Minibinder variants against a bacterial DUF433 domain-containing protein

The target was a bacterial DUF433 domain-containing protein.

Target sequence: MTLAIVAEFAPLEANEDGVVLVGKTRVTLDTVVAVFNQGATAEEIAYRYPSLNLADIYATIAFYLKHQAEVEAYLQQRQQQAQEVRAMNQARFDPKGLRDRLLACRTEPEAC

Starting binder sequence: SNPAFERQIDIFFALAKDFLDRLLMITARHRGDREAIERRGTRLIRETQAELGAKLARVPGATAADIQLVLDFMLDYMQSQFRKDRDAALQ

Backbone model:
């Protein structure tokens, strides 16, 4: 019996919003690349993100290393958009008001 | 004063901020497209609620009553913010 050597796609799929996810999970390519660049091994990544299997993590890292310029451009665009969104939402997010409402609901559940 | 409930509040804030960020991206990308906003917004609410439930269930010492309180509060919050942003995006 001879080992069949076949082409396999990276375990990466963009969702409807263009966000690339790993292994049909909610874990993003962004997360895996960031943690890898911080020095984590694939095994440490698997421990932190139990929904990912180890083979998908290694295949993702291999894809990143082979297509580094394209992946880094994708990540930079996403980071810039996320920063813009965070700035706009920071002005409207009222954590103190939300905390007070939650605490009030806990002490007086009828008022909710 | 209740450390488990305080951790639940922290989880709620992290997911609420994430929800608002994702909601803004939906309405910005699909401005004027009611069907796309409704479909993606509804899915975002459902997924965020499920993630919140999973994270709250892992808080040591959390009571079922507190978990349900935070889940109900988050759902109402997300629906309110979704309606506001959707309506603004369709004007």
């Amino acid at each position: 019996m001879t080992l069949a050597i076949v082409a396999e796609f990276a375990p990466l799929e963009a969702n409807e919003d263009g966000v690339v996810l790993v292994g049909k999970t909610r874990v993003t390519l962004d997360t895996v690349v960031a943690v890898f660049n911080q020095g984590a091994t694939a095994e440490e990544i698997a421990y932190r993100y139990p929904s990912l299997n180890l083979a998908d993590i290694y295949a993702t890292i291999a894809f990143y290393l082979k297509h580094q310029a394209e992946v880094e451009a994708y990540l930079q665009q996403r980071q810039q958009q996320a920063q813009e969104v965070r700035a706009m939402n920071q002005a409207r997010f009222d954590p103190k008001g939300l905390r007070d409402r939650l605490l009030a609901c806990r002490t007086e559940p009828e008022a909710c | 004063s209740n450390p488990a409930f305080e951790r639940q509040i922290d989880i709620f804030f992290a997911l609420a901020k994430d929800f608002l960020d994702r909601l803004l991206m939906i309405t910005a990308r699909h401005r004027g497209d009611r069907e796309a906003i409704e479909r993606r917004g509804t899915r975002l609410i459902r997924e965020t609620q499920a993630e919140l439930g999973a994270k709250l269930a892992r808080v040591p010492g959390a009571t079922a009553a507190d978990i349900q309180l935070v889940l109900d509060f988050m759902l109402d919050y997300m629906q309110s913010q979704f309606r506001k942003d959707r309506d603004a995006a369709l004007q």

All structures and effects on binding described here were computed, not measured by experiment.

The first variant carried E6T, in helix 1 of the binder, where E6 formed a salt bridge with target R99. Introduced into the starting design, E6T was predicted to be neutral for binding. T6 made no steady contact, while binder I9 came to rest against target L102. The salt bridge may have been dispensable or offset by this packing. The starting design remained the current lead.

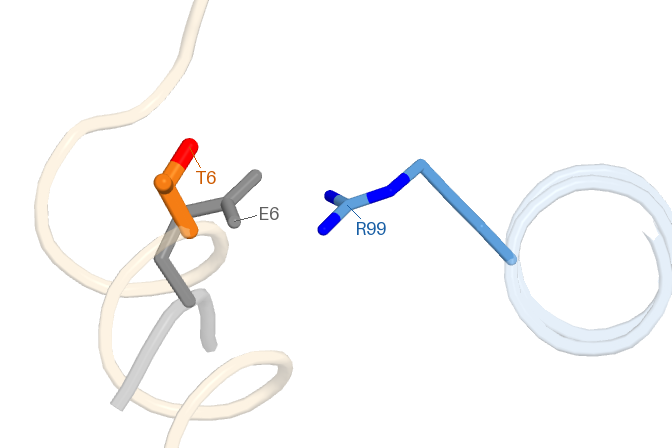
E6T beside target R99, with the old side chain in gray, the new one in orange and the target residue in blue. In every panel, a dashed line is a polar contact in that particular model; the description keeps to bonds found in a majority of the models.

N2Q+R29F changed two positions in helix 1. Binder N2 only grazed target R106, while R29 lay against target D17, forming a salt bridge with it and a hydrogen bond to its backbone. The predicted change in binding was an increase, and this variant became the current lead. Q2 hydrogen-bonded to target R106, F29 covered target D17 and G18, and binder I9 met target R99. Glutamine's longer reach and the ring's broad surface could both have helped, but neither replacement was tested alone.

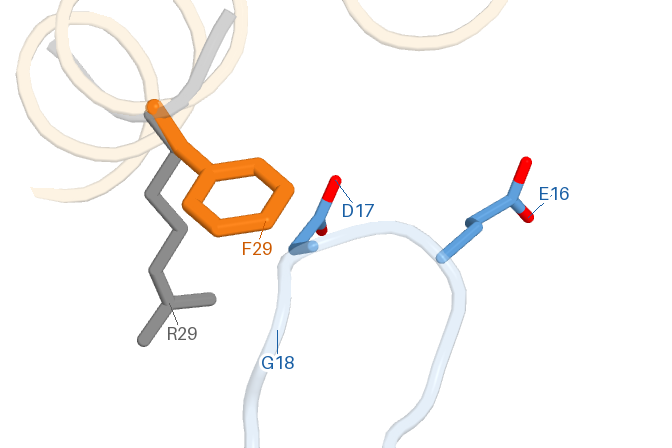
R29F with target E16, D17 and G18, the old binder laid onto the new pose.

L20E replaced a helix 1 leucine that leaned on target F93 and made a backbone hydrogen bond to target N89. In the predictions, it appeared to impair binding severely. The complex could not be modelled reliably, so the new contacts were unknown. A charged side chain may have been hard to accommodate so close to the target surface.

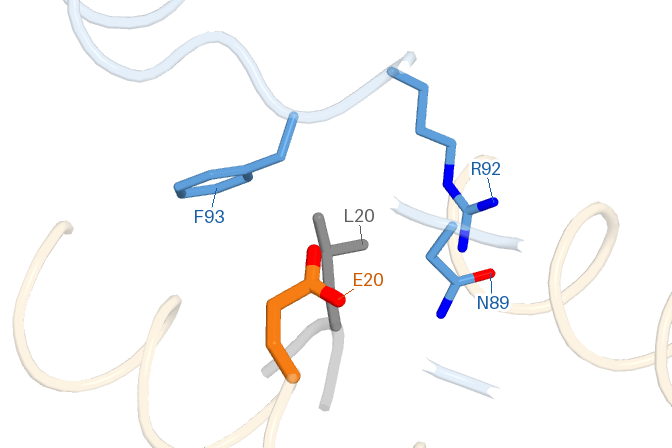
L20E with target N89, R92 and F93.

L20G removed the side chain of the same leucine, next to target N89 and F93. Compared with the current lead, its predicted binding was judged far better, and it was carried forward. G20 itself only brushed target N89 and R92, but binder K17 gained a backbone hydrogen bond to target N89 and a hydrogen bond to target Q90. Binder D21 shifted its packing from target V85 to N89, and I9 left target R99. Removing the bulk probably let helix 1 settle closer, so that neighbouring residues made the useful contacts.

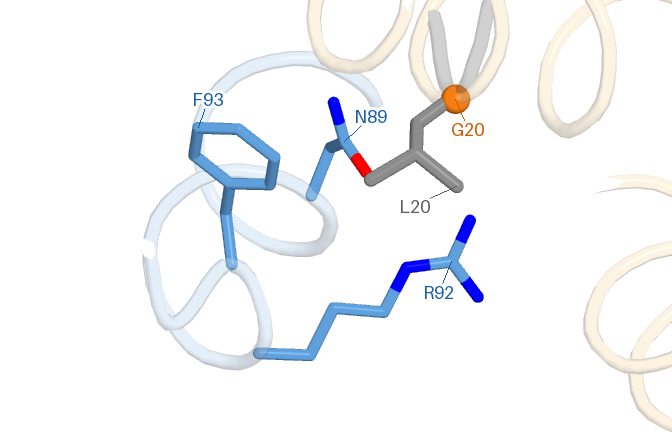
L20G with target N89, R92 and F93.

R39M replaced a helix 2 arginine that formed a salt bridge with target E16. The replacement reduced predicted affinity and was not kept. M39 hardly reached E16, and binder R40 took up a salt bridge to that residue while losing its packing against target D17. This acidic loop of the target seemed to favor a positive charge at binder position 39, which R40 did not fully make up for.

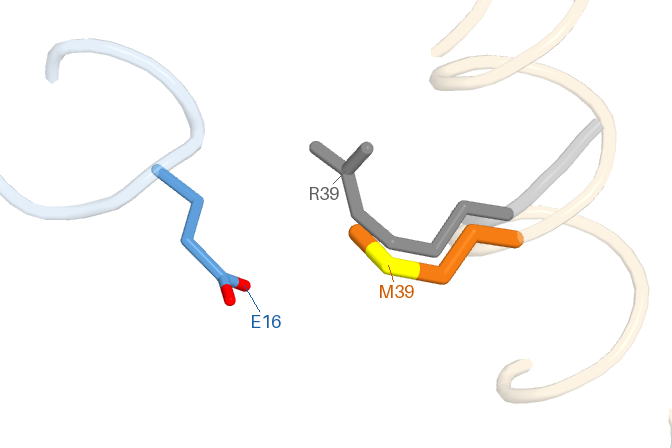
R39M with target E16.

F5A+H30L altered two helix 1 residues: F5, which lay across target L102, L103 and R106, and H30, which hydrogen-bonded to target D17. Introducing the pair sharply lowered predicted affinity. A5 kept only a marginal contact with target R106, and L30 with target E16. Binder Q8 took over from Q2 in hydrogen bonding to R106, I9 reached target L103, and F12 replaced L69 against target L102. The loss of the ring, of the histidine's hydrogen bond or of both could have been responsible.

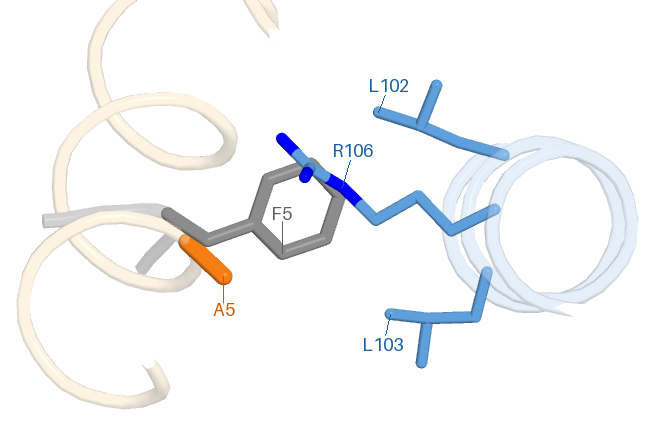
F5A with target L102, L103 and R106.

L24K replaced a helix 1 leucine nestled among target V85, M88, N89 and R92. In this binder it was computed to be a neutral change for binding, and the current lead stayed. K24 still lay against target V85, M88 and R92, though it brought a positive charge near that arginine, and binder Q81 lost its contact with R92. The long hydrocarbon portion of lysine probably stood in for leucine.

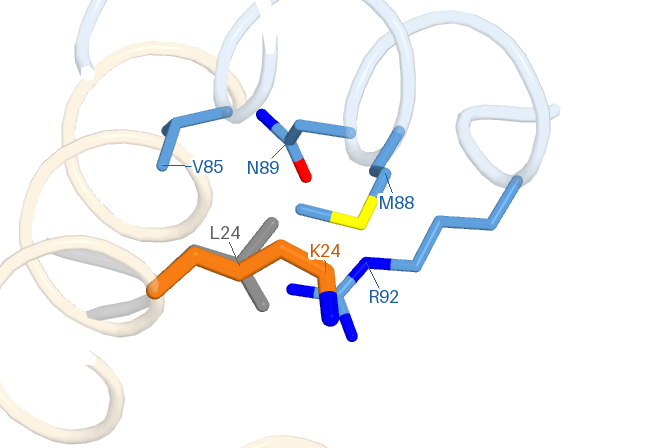
L24K with target V85, M88, N89 and R92.

Q81E placed an acid in helix 3, where the glutamine rested against target R92. The computed effect on binding was a large decrease. E81 formed no salt bridge with the arginine, or any other lasting target contact, and binder D21 lost its packing against target N89. One possible cause was repulsion from nearby binder D85, which already paired with R92.

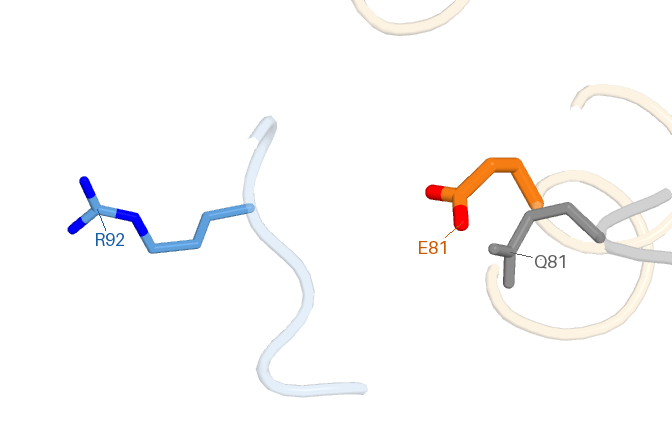
Q81E with target R92.

S1Q changed the binder's first residue, a loop serine in faint contact with target R106. It appeared to have no effect on modelled binding and was not adopted. Q1 found no stable partner, as might be expected of a mobile chain end.

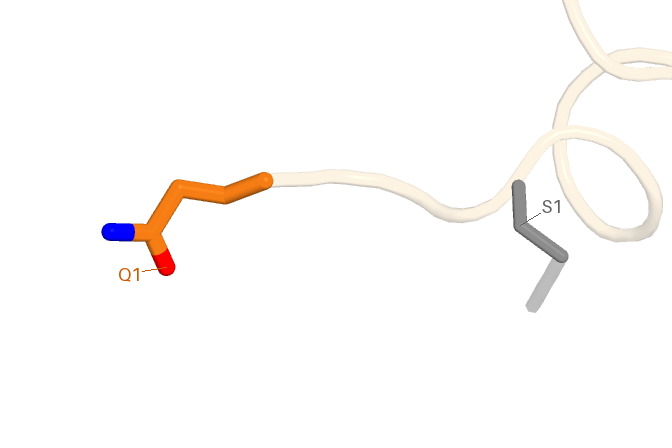
S1Q, the old binder laid onto the new pose, with no target residue near enough to draw.

H30F exchanged the helix 1 histidine that hydrogen-bonded to target D17. Set against the current lead, the variant was predicted to bind far worse. F30 scarcely met D17, and binder R43 lost its salt bridge to target E16. Phenylalanine has a ring but lacks histidine's hydrogen-bonding nitrogens, so the polar contact was probably what mattered. This also suggested that H30L had contributed to the result for F5A+H30L.

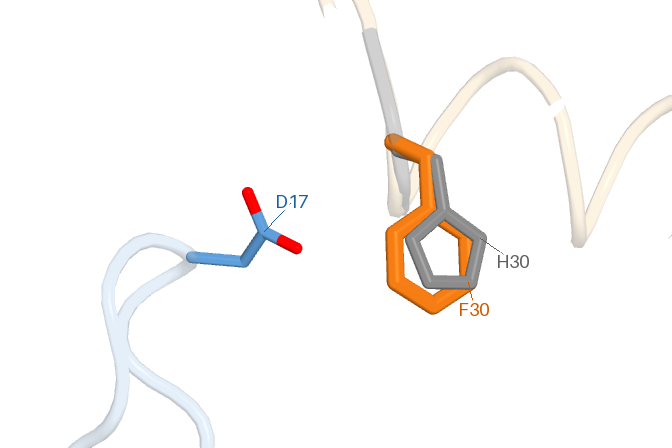
H30F with target D17, the old binder laid onto the new pose.

G20W+D21Y put two aromatic residues into helix 1. Binder G20 had been in light contact with target N89 and R92, while D21 sat against N89 and hydrogen-bonded to it. The double replacement greatly reduced predicted affinity. No trustworthy bound arrangement emerged, so contacts could not be assigned. Crowding by tryptophan would fit the earlier preference for glycine over leucine, but the loss of D21 could also have counted.

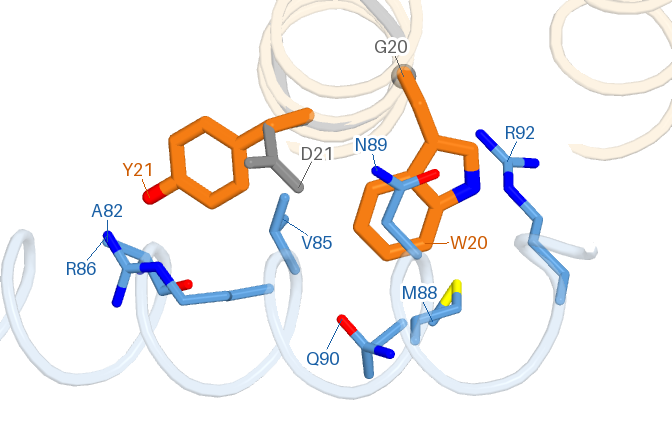
G20W+D21Y with target A82, V85, R86, M88, N89, Q90 and R92, the variant laid onto the earlier design's pose.

F5D put an acid in place of the helix 1 ring that covered target L102, L103 and R106. Introducing it kept predicted affinity about the same, and the current lead was retained. D5 formed a salt bridge with target R106 as binder D66 lost its own, and the hydrogen bond to R106 passed from binder Q2 to Q8. Binder I9 and F13 gained contacts with target R99 and L98, respectively, while L69 left target L102. This region seemed able to trade one set of contacts for another.

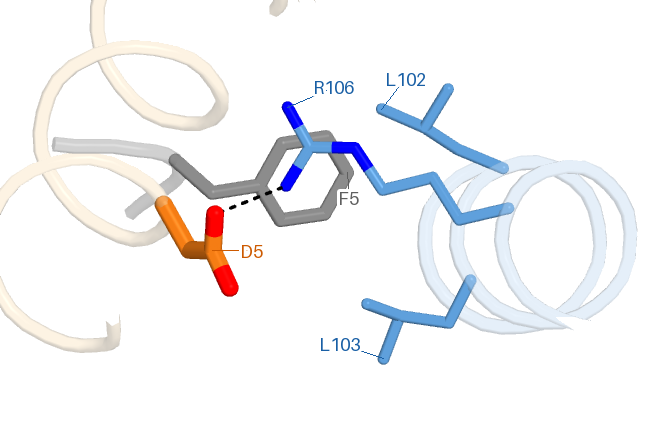
F5D with target L102, L103 and R106.

D85W replaced the helix 3 aspartate that formed a salt bridge with target R92. Introduced into the current lead, it was a major setback for predicted binding. W85 lay against target M88 and binder F13 reached target L98, but binder L24 and Q81 both lost their packing with target R92, as did D21 with target N89. The aspartate may have held R92 where other binder residues could use it, though the bulk of tryptophan could also have disturbed the site.

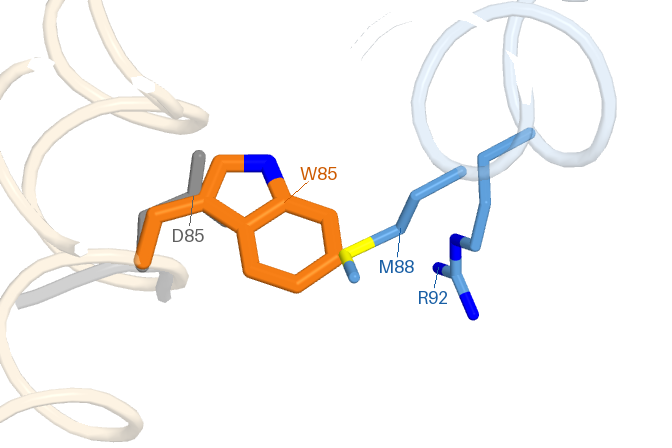
D85W with target M88 and R92.

Y77S shortened a helix 3 residue that rested on target L98. The predicted change in binding was essentially none, and the replacement was not carried forward. S77 barely reached L98. Binder V70 gained packing against target L102 and R40 a salt bridge to target E16, while A16 lost contact with target F93. The tyrosine apparently offered little that could not be made up elsewhere.

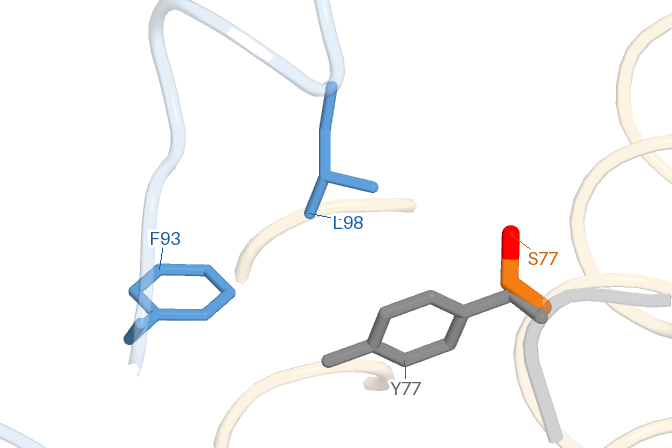
Y77S with target F93 and L98.

L24V+R39E combined replacements in helices 1 and 2. Binder L24 touched target V85, M88, N89 and R92, and R39 paired with target E16. The combination appeared to weaken modelled binding greatly. V24 contacted target A82 and R86 instead, and E39 put a negative charge beside E16. Binder K17 lost its hydrogen bond to target Q90 and M25 came away from target Q81 and V85, although F13 reached target L98 and R40 bridged to E16. Charge repulsion would agree with the R39M result, but the altered packing along helix 1 may have contributed too.

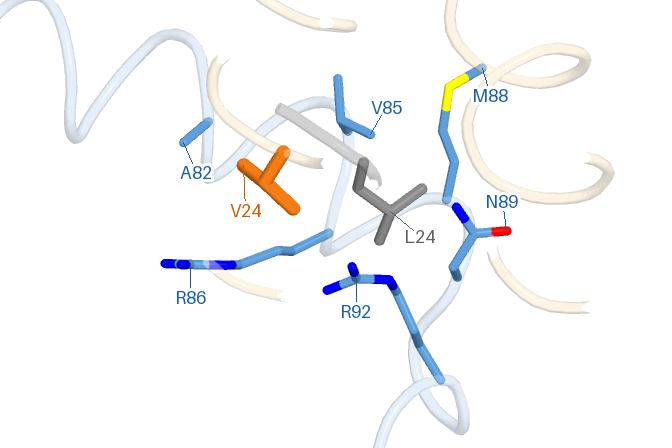
L24V with target A82, V85, R86, M88, N89 and R92.

F13L replaced a helix 1 ring that contacted target F93, P95 and R99. Against the current lead, its predicted binding was judged better, and the replacement was kept. L13 fitted against target P95 and L98, binder I9 gained packing with target R99 and L103, and D10 formed a salt bridge with R99. Binder K17 lost its hydrogen bond to target Q90, and L69 and F73 parted from target L102 and C105, respectively. The smaller hydrophobic side chain may have left R99 room to engage its new partners.

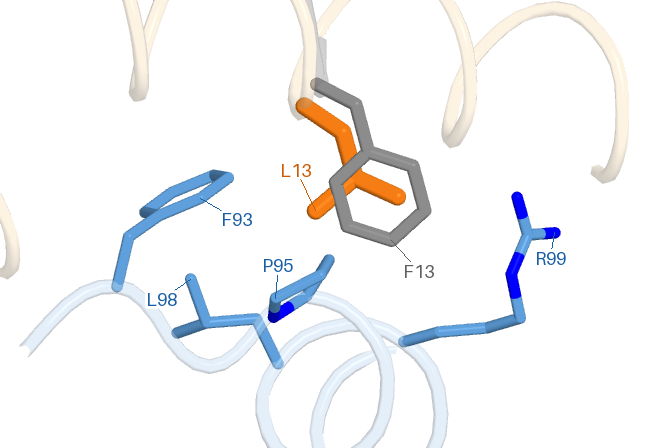
F13L with target F93, P95, L98 and R99.

G20D added a short acidic side chain at the helix 1 glycine that skimmed target N89 and R92. Introducing it lowered predicted affinity by a wide margin. D20 made only slight contact with target F93, and binder K17 and D21 lost their hold on target N89, including both hydrogen bonds. Binder D18 formed a salt bridge with target R26, but R22 also pressed against that like charge. As with the other residues tried at position 20, the side chain probably kept the helix from seating closely.

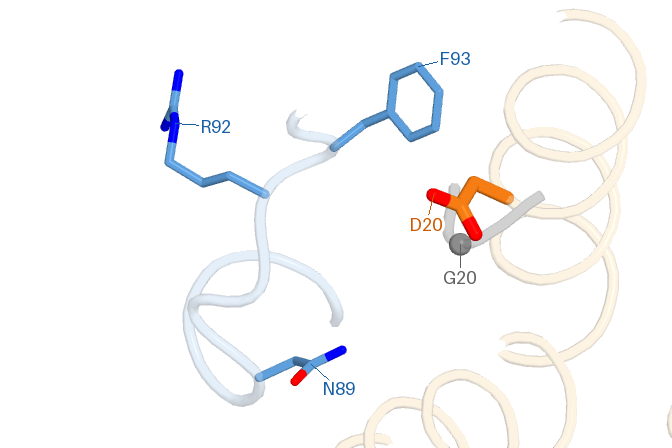
G20D with target N89, R92 and F93.

The best design in the series was N2Q+F13L+L20G+R29F. It was predicted to bind far better than the starting design, and its interface was modelled with confidence.

Final binder sequence: SQPAFERQIDIFLALAKDFGDRLLMITAFHRGDREAIERRGTRLIRETQAELGAKLARVPGATAADIQLVLDFMLDYMQSQFRKDRDAALQ

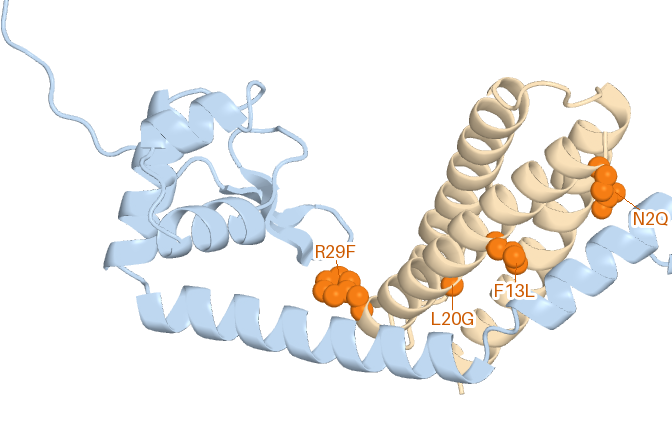
The whole final complex, with the target in pale blue, the binder in pale orange and the side chains that differ from the start as orange spheres.

Overall, the predictions favored a binder whose first helix could lie close to target N89 and F93. That meant glycine at binder position 20, with K17 and D21 placed to hydrogen-bond to N89. Leucine and both acids fared much worse there, as did the aromatic pair at positions 20 and 21. At binder position 13, leucine was preferred to phenylalanine, within a hydrophobic patch where I9, F12, L13 and F73 met target P95, L98, L102 and L103. Position 24 accepted leucine or lysine, both able to pack against target V85 and M88, whereas valine was never tested alone.

The predictions also favored specific polar partners at two sites. The target's acidic E16 and D17 were best matched by a hydrogen-bonding H30 and a positive R39 on the binder, and target R92 by an acidic D85 beside a neutral Q81. Hydrophobic replacements at binder positions 30, 39 and 85, and an acid at 81, were the changes to avoid at these sites. Binder Q2 and F29 were favored as a pair, while positions 1, 5, 6 and 77 tolerated the single replacements tried with little predicted effect.